An antibody Fv against a protein adenylyltransferase

The starting design was an antibody Fv that sat on its target, a protein adenylyltransferase, using loops from both the heavy chain (HC) and the light chain (LC). All structures and outcomes here were computed rather than measured, and real binding may differ.

Target: MKTLEEIISILKKHRDEIKREFKAEIIGVFGSYARGEGKPDSDIDILVRFMEGATVFDLVGLAEYLEEKLGVRVDIVSERALRPELKDRILKEVVIV

Starting design: VH: QVQLVQSGAEVKKPGSSVKVSCKASGYWSRDYLISWVRQAPGQGLEYLGYIALQIGDINYNDKFKGRVTITADKSTSTAYMELSSLRSEDTAVYYCARAFGQIAVLKFDVWGQGTMVTVSS VL: DVVMTQSPLSLPVTLGQPASISCRSSQSLSDKRDYRFFYWFQQRPGQSPRRLIYKVSNRASGVPDRFSGSGSGTDFTLKISRVEAEDVGVYYCMQFVQKTMTFGQGTKLEIK

Co-folded model of the target and the binder:
């Protein structure tokens, strides 16, 4: 199981490719992995900002790409999709990449 | 379990417009894409377009050339499809379908019950 | 524009016998990522379509293992190893690539 530190390192390493190929900027990791409660079967929750012109194929493509690089299932949440009632909690726990 | 509930049947005159609603019974997940598909009597399935609110992505079938408008209201978890300048050939059952079951795989796992739109003079 | 052509369009089958439905795409789906977006749907009489197969060969949840999908390039096949009475309906192939959902014409499966 990868540590949060390893996950962040991998995300940083691929930042430019992610932006170029999927029109996306990784904001950070949140959820169980960010709280130190991650388990081997836990998805990695990743907060992302999509740039203008992004499509559903960029979202699906990014999810597949990150699962390949991380070896763990990922749950991508777009910044614009954050529900207001959860936004403050998620933004406080997010570990910036 | 997510369900998609559509508005009731409509009878329309040629030249008018119709707006069909599709309400999700669960949380309007950031992980969904709502597609619209129609089926004329005795015919196959035909794609109209989709909306993916999570990323602001909307696409239309070029066949309809601006006659179709797809919108959504996040506060009510409802998507809408409006078809303008109706013709008798637009008589069909209109379906909405959800495309996401999991973000990395588009599954098209939930379909609405269908809305019959009849266009007659 | 992609065109999906199904064969046969009408398929009478004796109960308990195998059935096979072909779907041909006018453009090759050879890109590995495009196979993620190839589907088979089942529509029973009077009902909405139901997802049967996704990603060419993956059975959807609740779909019996007598259904299988296969194919590559331009040629795809749905097989039912032993047809049951509940399998009556119309079967559609569909691909979702180039931002477009394209359906085949449908194959009506009936019990003889």
């Amino acid at each position: 199981m990868k540590t949060l530190e390893e996950i962040i390192s991998i995300l940083k390493k691929h930042r430019d490719e992610i932006k170029r190929e999927f029109k996306a900027e990784i904001i950070g990791v949140f959820g169980s992995y960010a709280r130190g409660e991650g388990k081997p079967d836990s998805d990695i929750d990743i907060l992302v900002r999509f740039m203008e012109g992004a499509t559903v194929f960029d979202l699906v493509g990014l999810a597949e790409y990150l699962e390949e690089k991380l070896g763990v299932r990922v749950d991508i949440v777009s910044e614009r999709a954050l529900r207001p009632e959860l936004k403050d909690r998620i933004l406080k726990e997010v570990v910036i990449v | 379990q997510v369900q998609l509930v559509q508005s009731g049947a409509e009878v329309k005159k040629p030249g008018s417009s119709v707006k069909v609603s599709c309400k999700a019974s669960g949380y309007w997940s950031r992980d969904y894409l709502i597609s619209w598909v129609r089926q004329a009597p005795g015919q196959g399935l035909e794609y109209l377009g989709y909306i993916a609110l999570q990323i602001g992505d909307i696409n239309y079938n070029d066949k309809f050339k601006g006659r179709v408008t797809i919108t959504a209201d996040k506060s009510t978890s409802t998507a809408y499809m409006e078809l303008s300048s109706l013709r008798s050939e637009d008589t069909a059952v209109y379906y909405c379908a959800r495309a996401f079951g999991q973000i990395a795989v588009l599954k098209f796992d939930v379909w609405g019950q269908g809305t019959m739109v009849t266009v007659s003079s | 524009d992609v065109v999906m052509t199904q064969s046969p369009l009408s398929l009478p089958v004796t109960l308990g016998q195998p059935a096979s439905i072909s779907c041909r795409s006018s453009q090759s789906l050879s890109d590995k990522r495009d196979y993620r977006f190839f589907y088979w749907f089942q529509q029973r009489p009077g009902q909405s379509p139901r997802r049967l197969i996704y990603k060419v060969s993956n059975r959807a949840s609740g779909v019996p293992d007598r259904f299988s999908g296969s194919g590559s390039g331009t040629d795809f096949t749905l097989k039912i190893s032993r047809v049951e009475a509940e399998d009556v309906g119309v079967y559609y192939c569909m691909q979702f690539v180039q931002k477009t959902m394209t359906f085949g014409q449908g194959t009506k499966l009936e019990i003889k």

Numbering is sequential along each chain, and residues without an HC or LC label belong to the target. In CDR-H2, HC I55 nestled among F50, T55, V56 and L59, while HC Q54 and HC D57 hydrogen-bonded to the target's backbone. CDR-H3 laid HC I103 against L59 and I76, and HC L106 against V60. LC F37, LC F96 and LC K99 gathered around F57, and salt bridges joined HC R30 to D75 and LC R36 to E64. Each step altered the best design so far, the incumbent.

Step 1 combined HC Y27A in CDR-H1 with HC I55R, and the variant's affinity was estimated to be far lower than the incumbent's. The tyrosine had leaned on R83, and the isoleucine had filled a largely nonpolar site while its backbone bonded to R80. The variant could not be placed reliably. A long, charged side chain probably suited that site poorly, though neither change was tested alone.

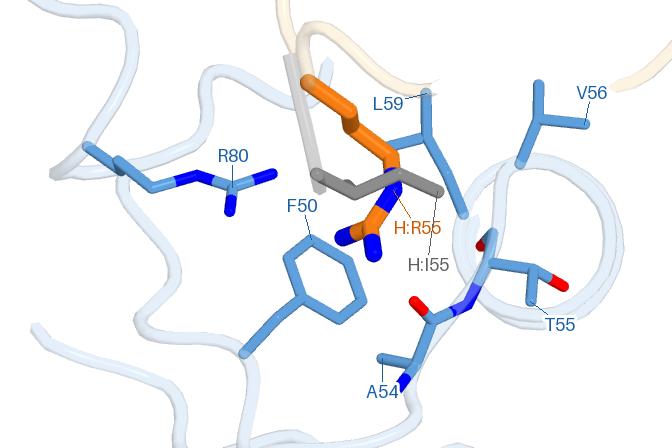
HC I55R near F50, V56, L59 and R80, with the old side chain gray, the new one orange and target residues blue. In every panel, a dashed line is a polar contact in that particular model; only those that persist from model to model count as bonds in the text.

Step 2, HC R30G in CDR-H1 with HC Y50M in CDR-H2, gave a binder predicted to be looser. Glycine gave up the D75 salt bridge and the packing on V77, and methionine only grazed V56, where the tyrosine had rested. The pose shifted, bringing HC A52 onto V56 but drawing LC F37 off F57, apparently a poor exchange.

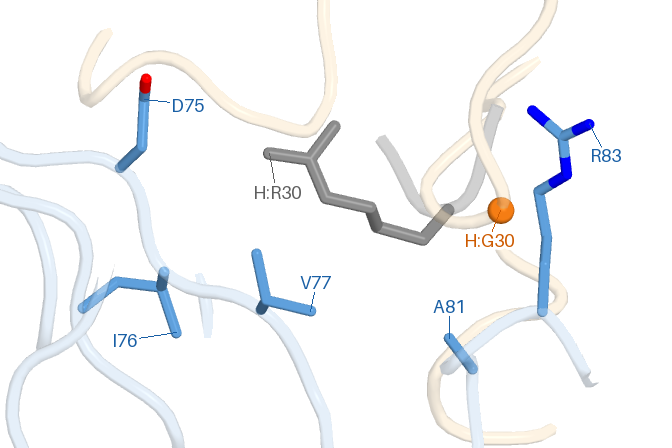
HC R30G with target D75, V77 and A81.

Step 3 introduced HC L53K, HC I103L, LC R33H and LC F96Y, and predicted binding was diminished. HC L103 lost the isoleucine's hold on L59 and I76 and merely brushed E67, R73 and V74. In CDR-L3, LC Y96 kept F57 and added V56, while the other positions, in CDR-H2 and CDR-L1, had been marginal anyway. The lost CDR-H3 packing may have contributed, but its effect was not isolated.

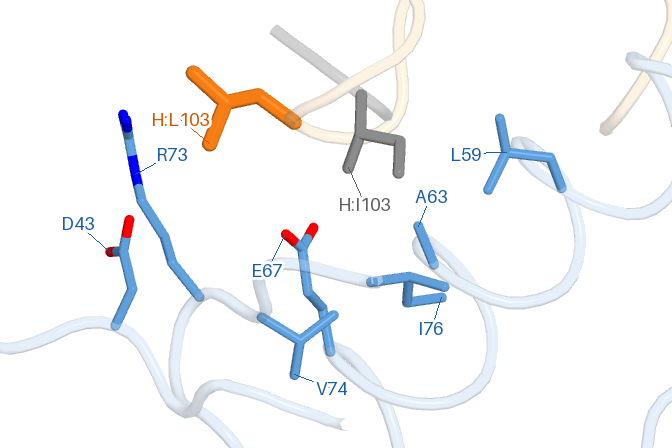
HC I103L with target L59, E67, R73, V74 and I76.

In step 4, the HC L33I change in CDR-H1 did not appreciably alter computed affinity. Isoleucine settled against V56, which leucine had only skimmed, but rearranging a hydrophobic side chain of the same size seemed to offer little. The change was not kept.

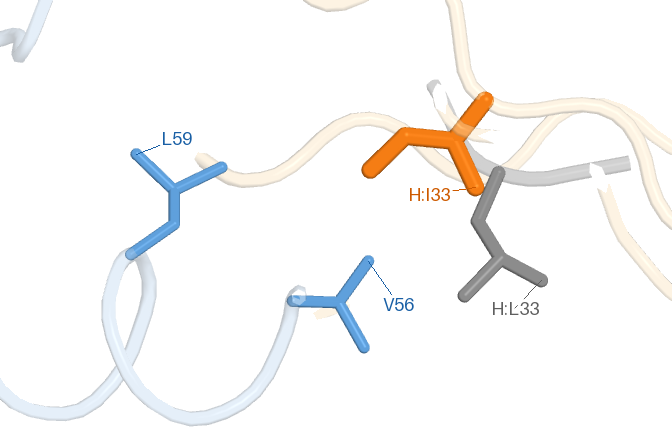
HC L33I beside target V56 and L59.

Given HC I55S, HC D57L, LC R36Y and LC F37I in step 5's successor, the binder would be tested again at the same CDR-H2 site; step 5 itself paired HC I55E with HC L106Y, and the variant was expected to bind far worse. No dependable pose emerged. Burying a carboxylate near F50 and L59 would be costly, and tyrosine might have crowded V60 where leucine had fitted, so either change could have been responsible.

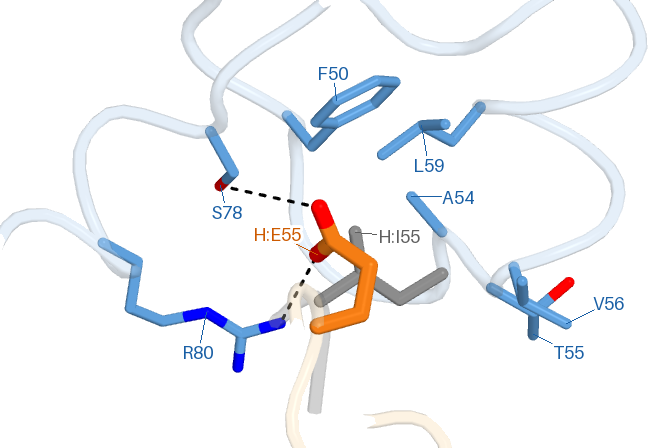
HC I55E with target F50, T55, V56 and L59.

Once HC I55S, HC D57L, LC R36Y and LC F37I were introduced in step 6, the design became a much weaker predicted binder, again without a trustworthy pose. The replaced residues had supplied CDR-H2 packing, a hydrogen bond to the V56 backbone and, from CDR-L1, the E64 salt bridge and aromatic cover for F57 and V60. Too much changed to assign blame.

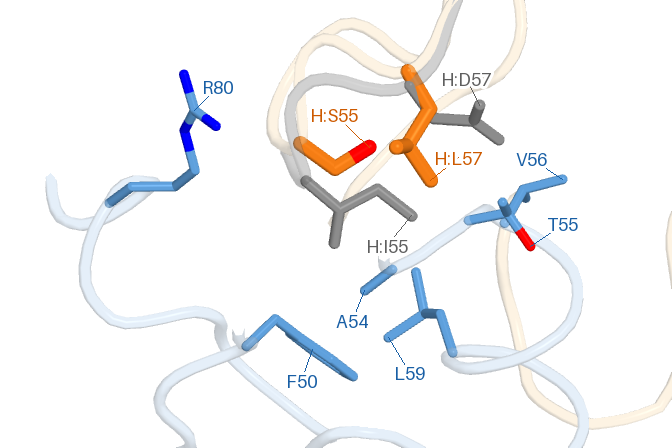
HC I55S and HC D57L, laid onto the earlier design's pose, with target F50, T55 and V56.

Step 7 paired HC A52F in CDR-H2 with HC I103G, and affinity was estimated to be higher than the incumbent's. Phenylalanine reached V56 and L59, where alanine had made no lasting contact, although HC I55 let go of V56. Glycine surrendered the packing on L59 and I76 and lay lightly against A63, V74 and D75. The ring may have taken over covering L59, or glycine may have relaxed CDR-H3. Both changes were carried forward.

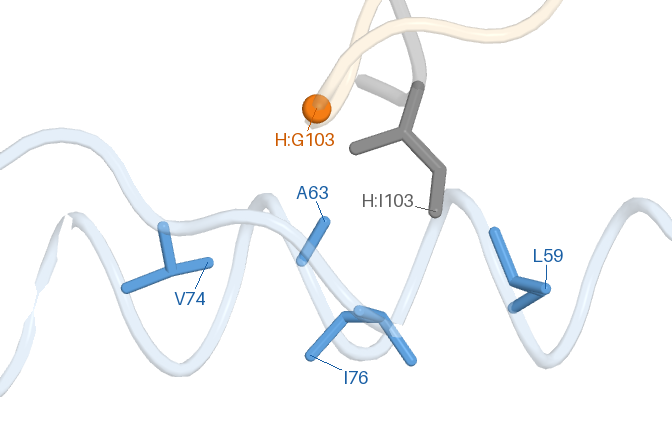
HC I103G with target L59, A63, V74 and I76.

Step 8, HC Y50I with HC A104F in CDR-H3, yielded a binder modelled as far looser. The tyrosine had touched V56, and the alanine had sat against the helix bearing A63 and E64. With no reliable pose to inspect, one could only suspect that a phenyl ring was hard to accommodate so near the helix.

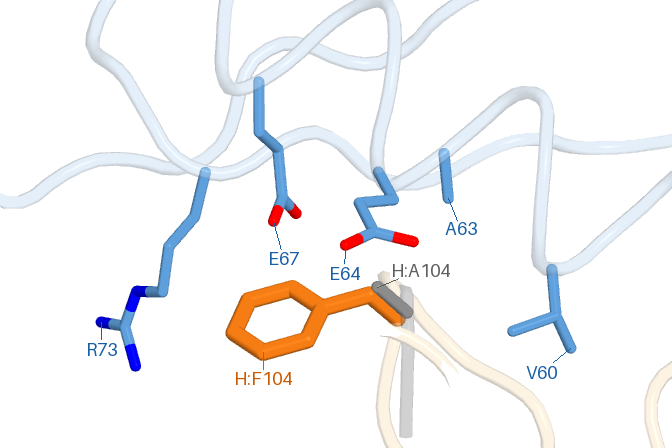
HC A104F with target V60, A63, E64 and E67.

Step 9 made HC D31M in CDR-H1, and predicted binding was preserved. The aspartate had been near the like-charged D75 at the start but had no stable contact in this incumbent, so there was probably little repulsion to relieve. Methionine just reached I76, and HC Y50 slipped off V56. The incumbent stood.

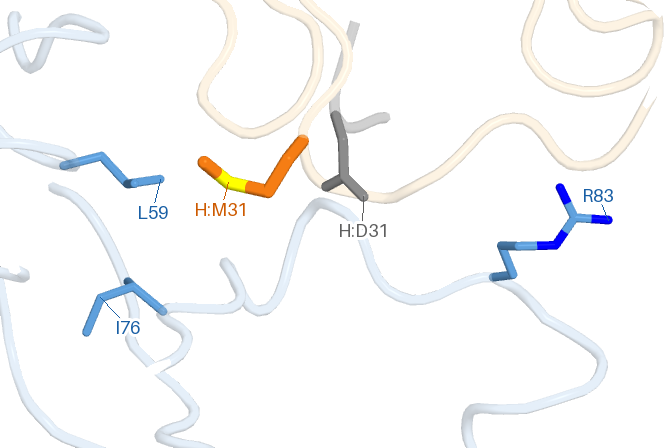
HC D31M with target L59, I76 and R83.

In step 10, HC R30Y and HC L33R together sharply decreased computed affinity. Tyrosine maintained the old contact with V77, but HC R33 abandoned V56, which the leucine had by now come to rest on. HC Y50 also left V56, HC F52 left L59, and HC Q54 lost its bond to the S78 backbone. Since isoleucine had been tolerated at HC position 33, a charge beside this hydrophobic patch was the likelier cause.

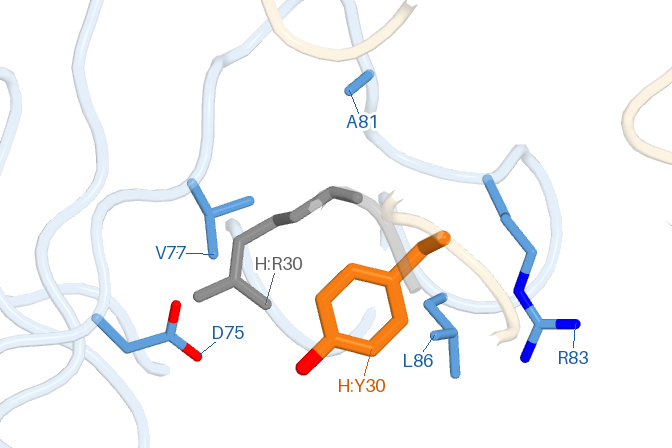
HC R30Y, with the old binder laid onto the new pose, near target D75, V77 and A81.

Given HC I55Y and HC A104W in step 11, the binder was expected to bind worse. Tyrosine lay on L59 and S78 instead of F50, A54 and T55, and the backbone bond to R80 disappeared. Tryptophan kept A63 and traded E64 for L59. CDR-H3 gained packing on V56 and V60, but HC Q54 lost its hydrogen bonds to S78, suggesting that the added bulk disturbed the seating of CDR-H2.

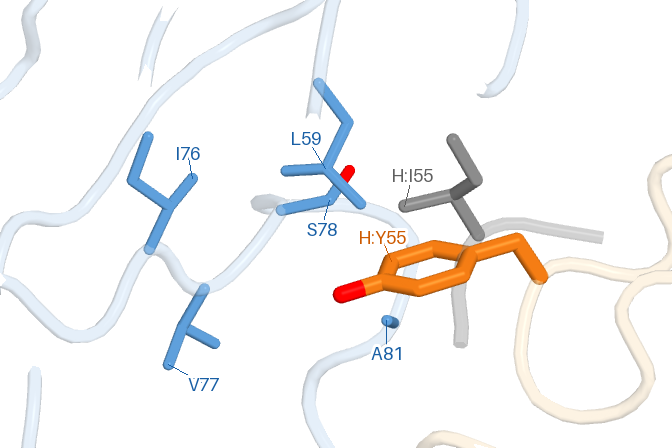
HC I55Y, with the old binder laid onto the new pose, near target L59, I76 and S78.

Once HC G101M was introduced into CDR-H3 in step 12, the design became a tighter predicted binder. Glycine had offered no persistent contact, whereas methionine stretched across L59 and V60. A flexible, nonpolar side chain can mould itself to such a helix face, which plausibly explained the gain. Here the credit belonged to a single change, and it joined the incumbent.

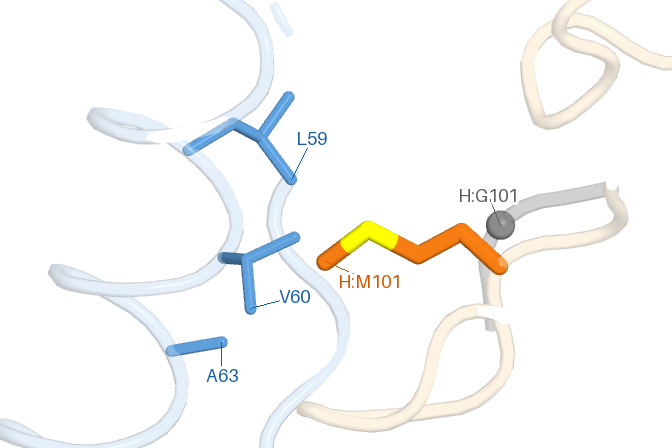
HC G101M with target L59, V60 and A63.

Step 13 combined HC F52A, HC L53S, HC I55T and LC K99Q, and affinity was estimated to exceed the incumbent's. Returning to alanine removed the ring from V56 and L59, and HC S53 lightly met S78, R80 and A81. HC T55 fitted against target F50, A54, T55 and V56 and hydrogen-bonded to the V56 backbone. Its former bond to R80 went, but framework HC K74 now bonded to that residue's backbone, and HC Q54 gained a bond to S78. In CDR-L3, LC Q99 kept F57 but released T55. Threonine, branched like isoleucine but carrying a hydroxyl, may have suited a nonpolar site edged with exposed backbone. All four changes were kept, with the credit shared.

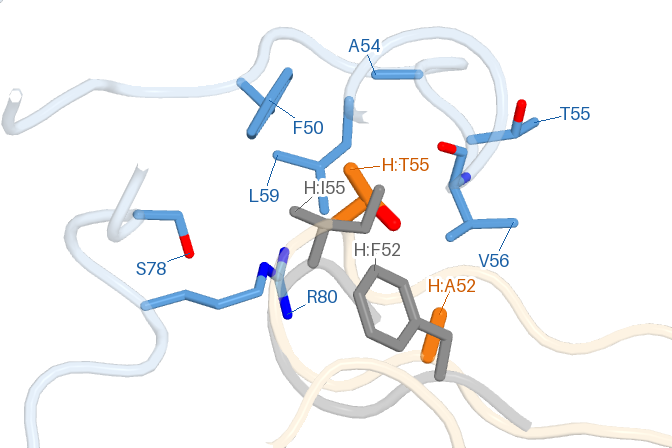
HC I55T and HC F52A with target F50, A54, T55, V56 and L59.

Step 14, HC Q54G with LC F37T, left the binder on par with the incumbent in the prediction. The glutamine's hydrogen bonds to S78 vanished, as did the ring's contacts with F57 and V60. However, HC D31 took up hydrogen bonding to S78 and packed against L59, which may have compensated. Neither change was adopted.

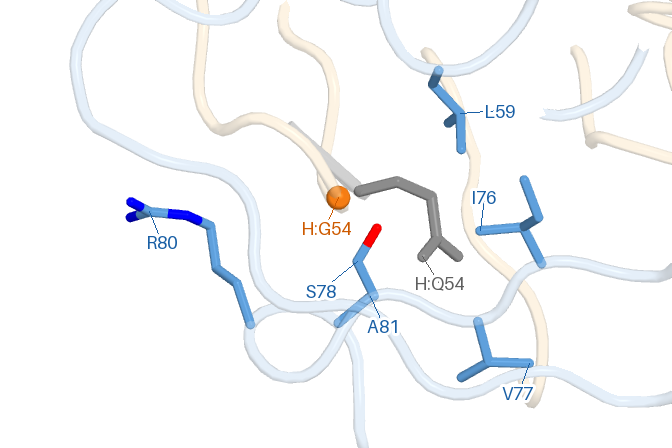
HC Q54G with target L59, S78, R80 and A81.

Step 15 made HC W28L, HC Y32F, HC D57A and LC F37N; predicted binding was greatly diminished, and no pose was convincing. In CDR-H1, HC W28 had bonded through its backbone to R83, and HC Y32 had bonded to the I76 backbone. Phenylalanine lacked the tyrosine's hydroxyl, and alanine lacked the carboxylate suited to the V56 backbone, so lost polar anchors were a reasonable explanation. Removing the LC F37 ring had been tolerated in step 14.

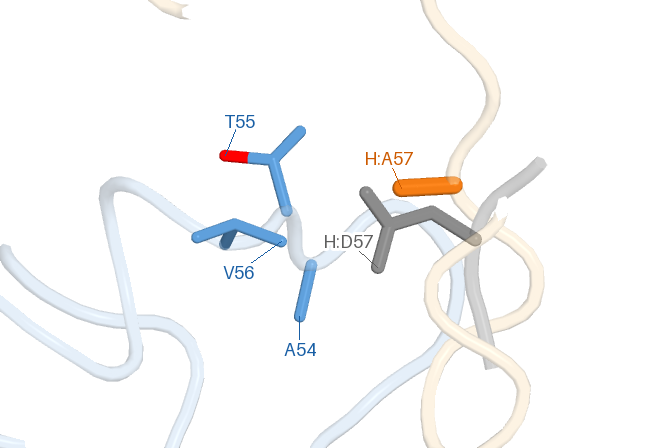
HC D57A with target A54, T55 and V56.

In step 16, HC W28T and HC D57E greatly decreased modelled affinity. Both new residues retained their predecessors' contacts, so those did not explain the drop. Nearby, HC Y50 and HC T55 lost their grip on V56, including the threonine's hydrogen bond, while HC A104 gained a backbone bond to E67. The longer glutamate may have nudged CDR-H2 out of position.

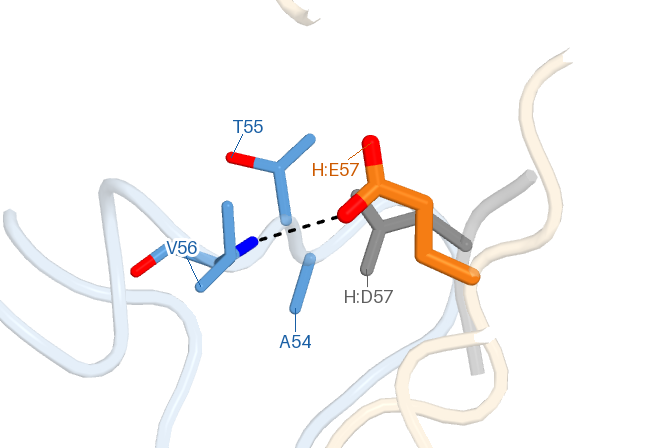
HC D57E with target A54, T55 and V56.

Given HC L106G and, in CDR-L3, LC V97P in step 17, the binder was expected to bind far worse. Glycine forfeited the leucine's packing on V56 and V60, and proline lost a faint contact with F57. HC M101 reached V56, but HC Q54 lost a bond to S78 and HC R30 left D75. A hydrophobic gap, a loop distorted by proline, or both could have accounted for this.

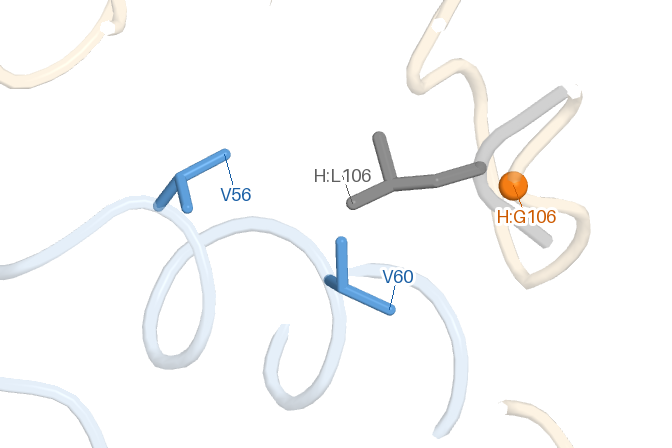
HC L106G with target V56 and V60.

The best design overall came from step 13 and was predicted to bind far better than the start. It carried HC L53S, HC I55T, HC G101M, HC I103G and LC K99Q.

Final design: VH: QVQLVQSGAEVKKPGSSVKVSCKASGYWSRDYLISWVRQAPGQGLEYLGYIASQTGDINYNDKFKGRVTITADKSTSTAYMELSSLRSEDTAVYYCARAFMQGAVLKFDVWGQGTMVTVSS VL: DVVMTQSPLSLPVTLGQPASISCRSSQSLSDKRDYRFFYWFQQRPGQSPRRLIYKVSNRASGVPDRFSGSGSGTDFTLKISRVEAEDVGVYYCMQFVQQTMTFGQGTKLEIK

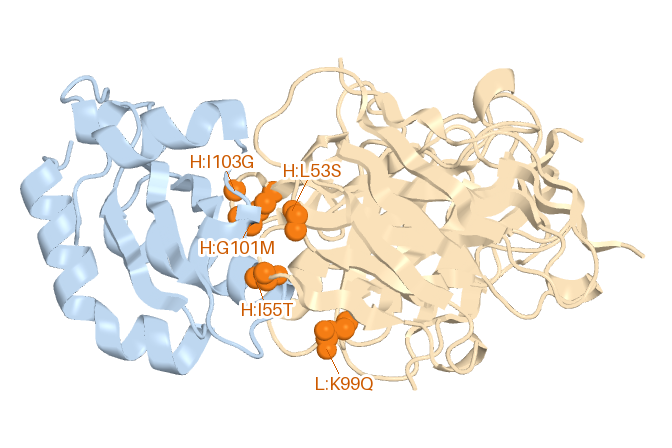
The whole final complex, with the target pale blue, the binder pale orange and side chains that differ from the start as orange spheres.

The predictions favored close nonpolar cover of the target helix bearing V56, F57, L59, V60 and A63. Aliphatic side chains at HC L33, HC M101 and HC L106 supplied it, along with a small HC A104 and aromatic HC Y50, LC F37 and LC F96. Only the methionine's benefit was shown in isolation, and a ring at HC position 52 proved dispensable.

Around that patch, they favored short or well-placed polar groups that met the target's backbone: HC T55 and HC D57 at V56, HC Y32 at I76, and a partner for S78, whether HC Q54 or HC D31. LC R33 and LC R36 answered the charge of E64. They disfavored variants with charge at HC positions 33 or 55, large rings at HC positions 55 or 104, or replacements for HC D57 or HC L106, although each of those warnings rested on changes made in combination.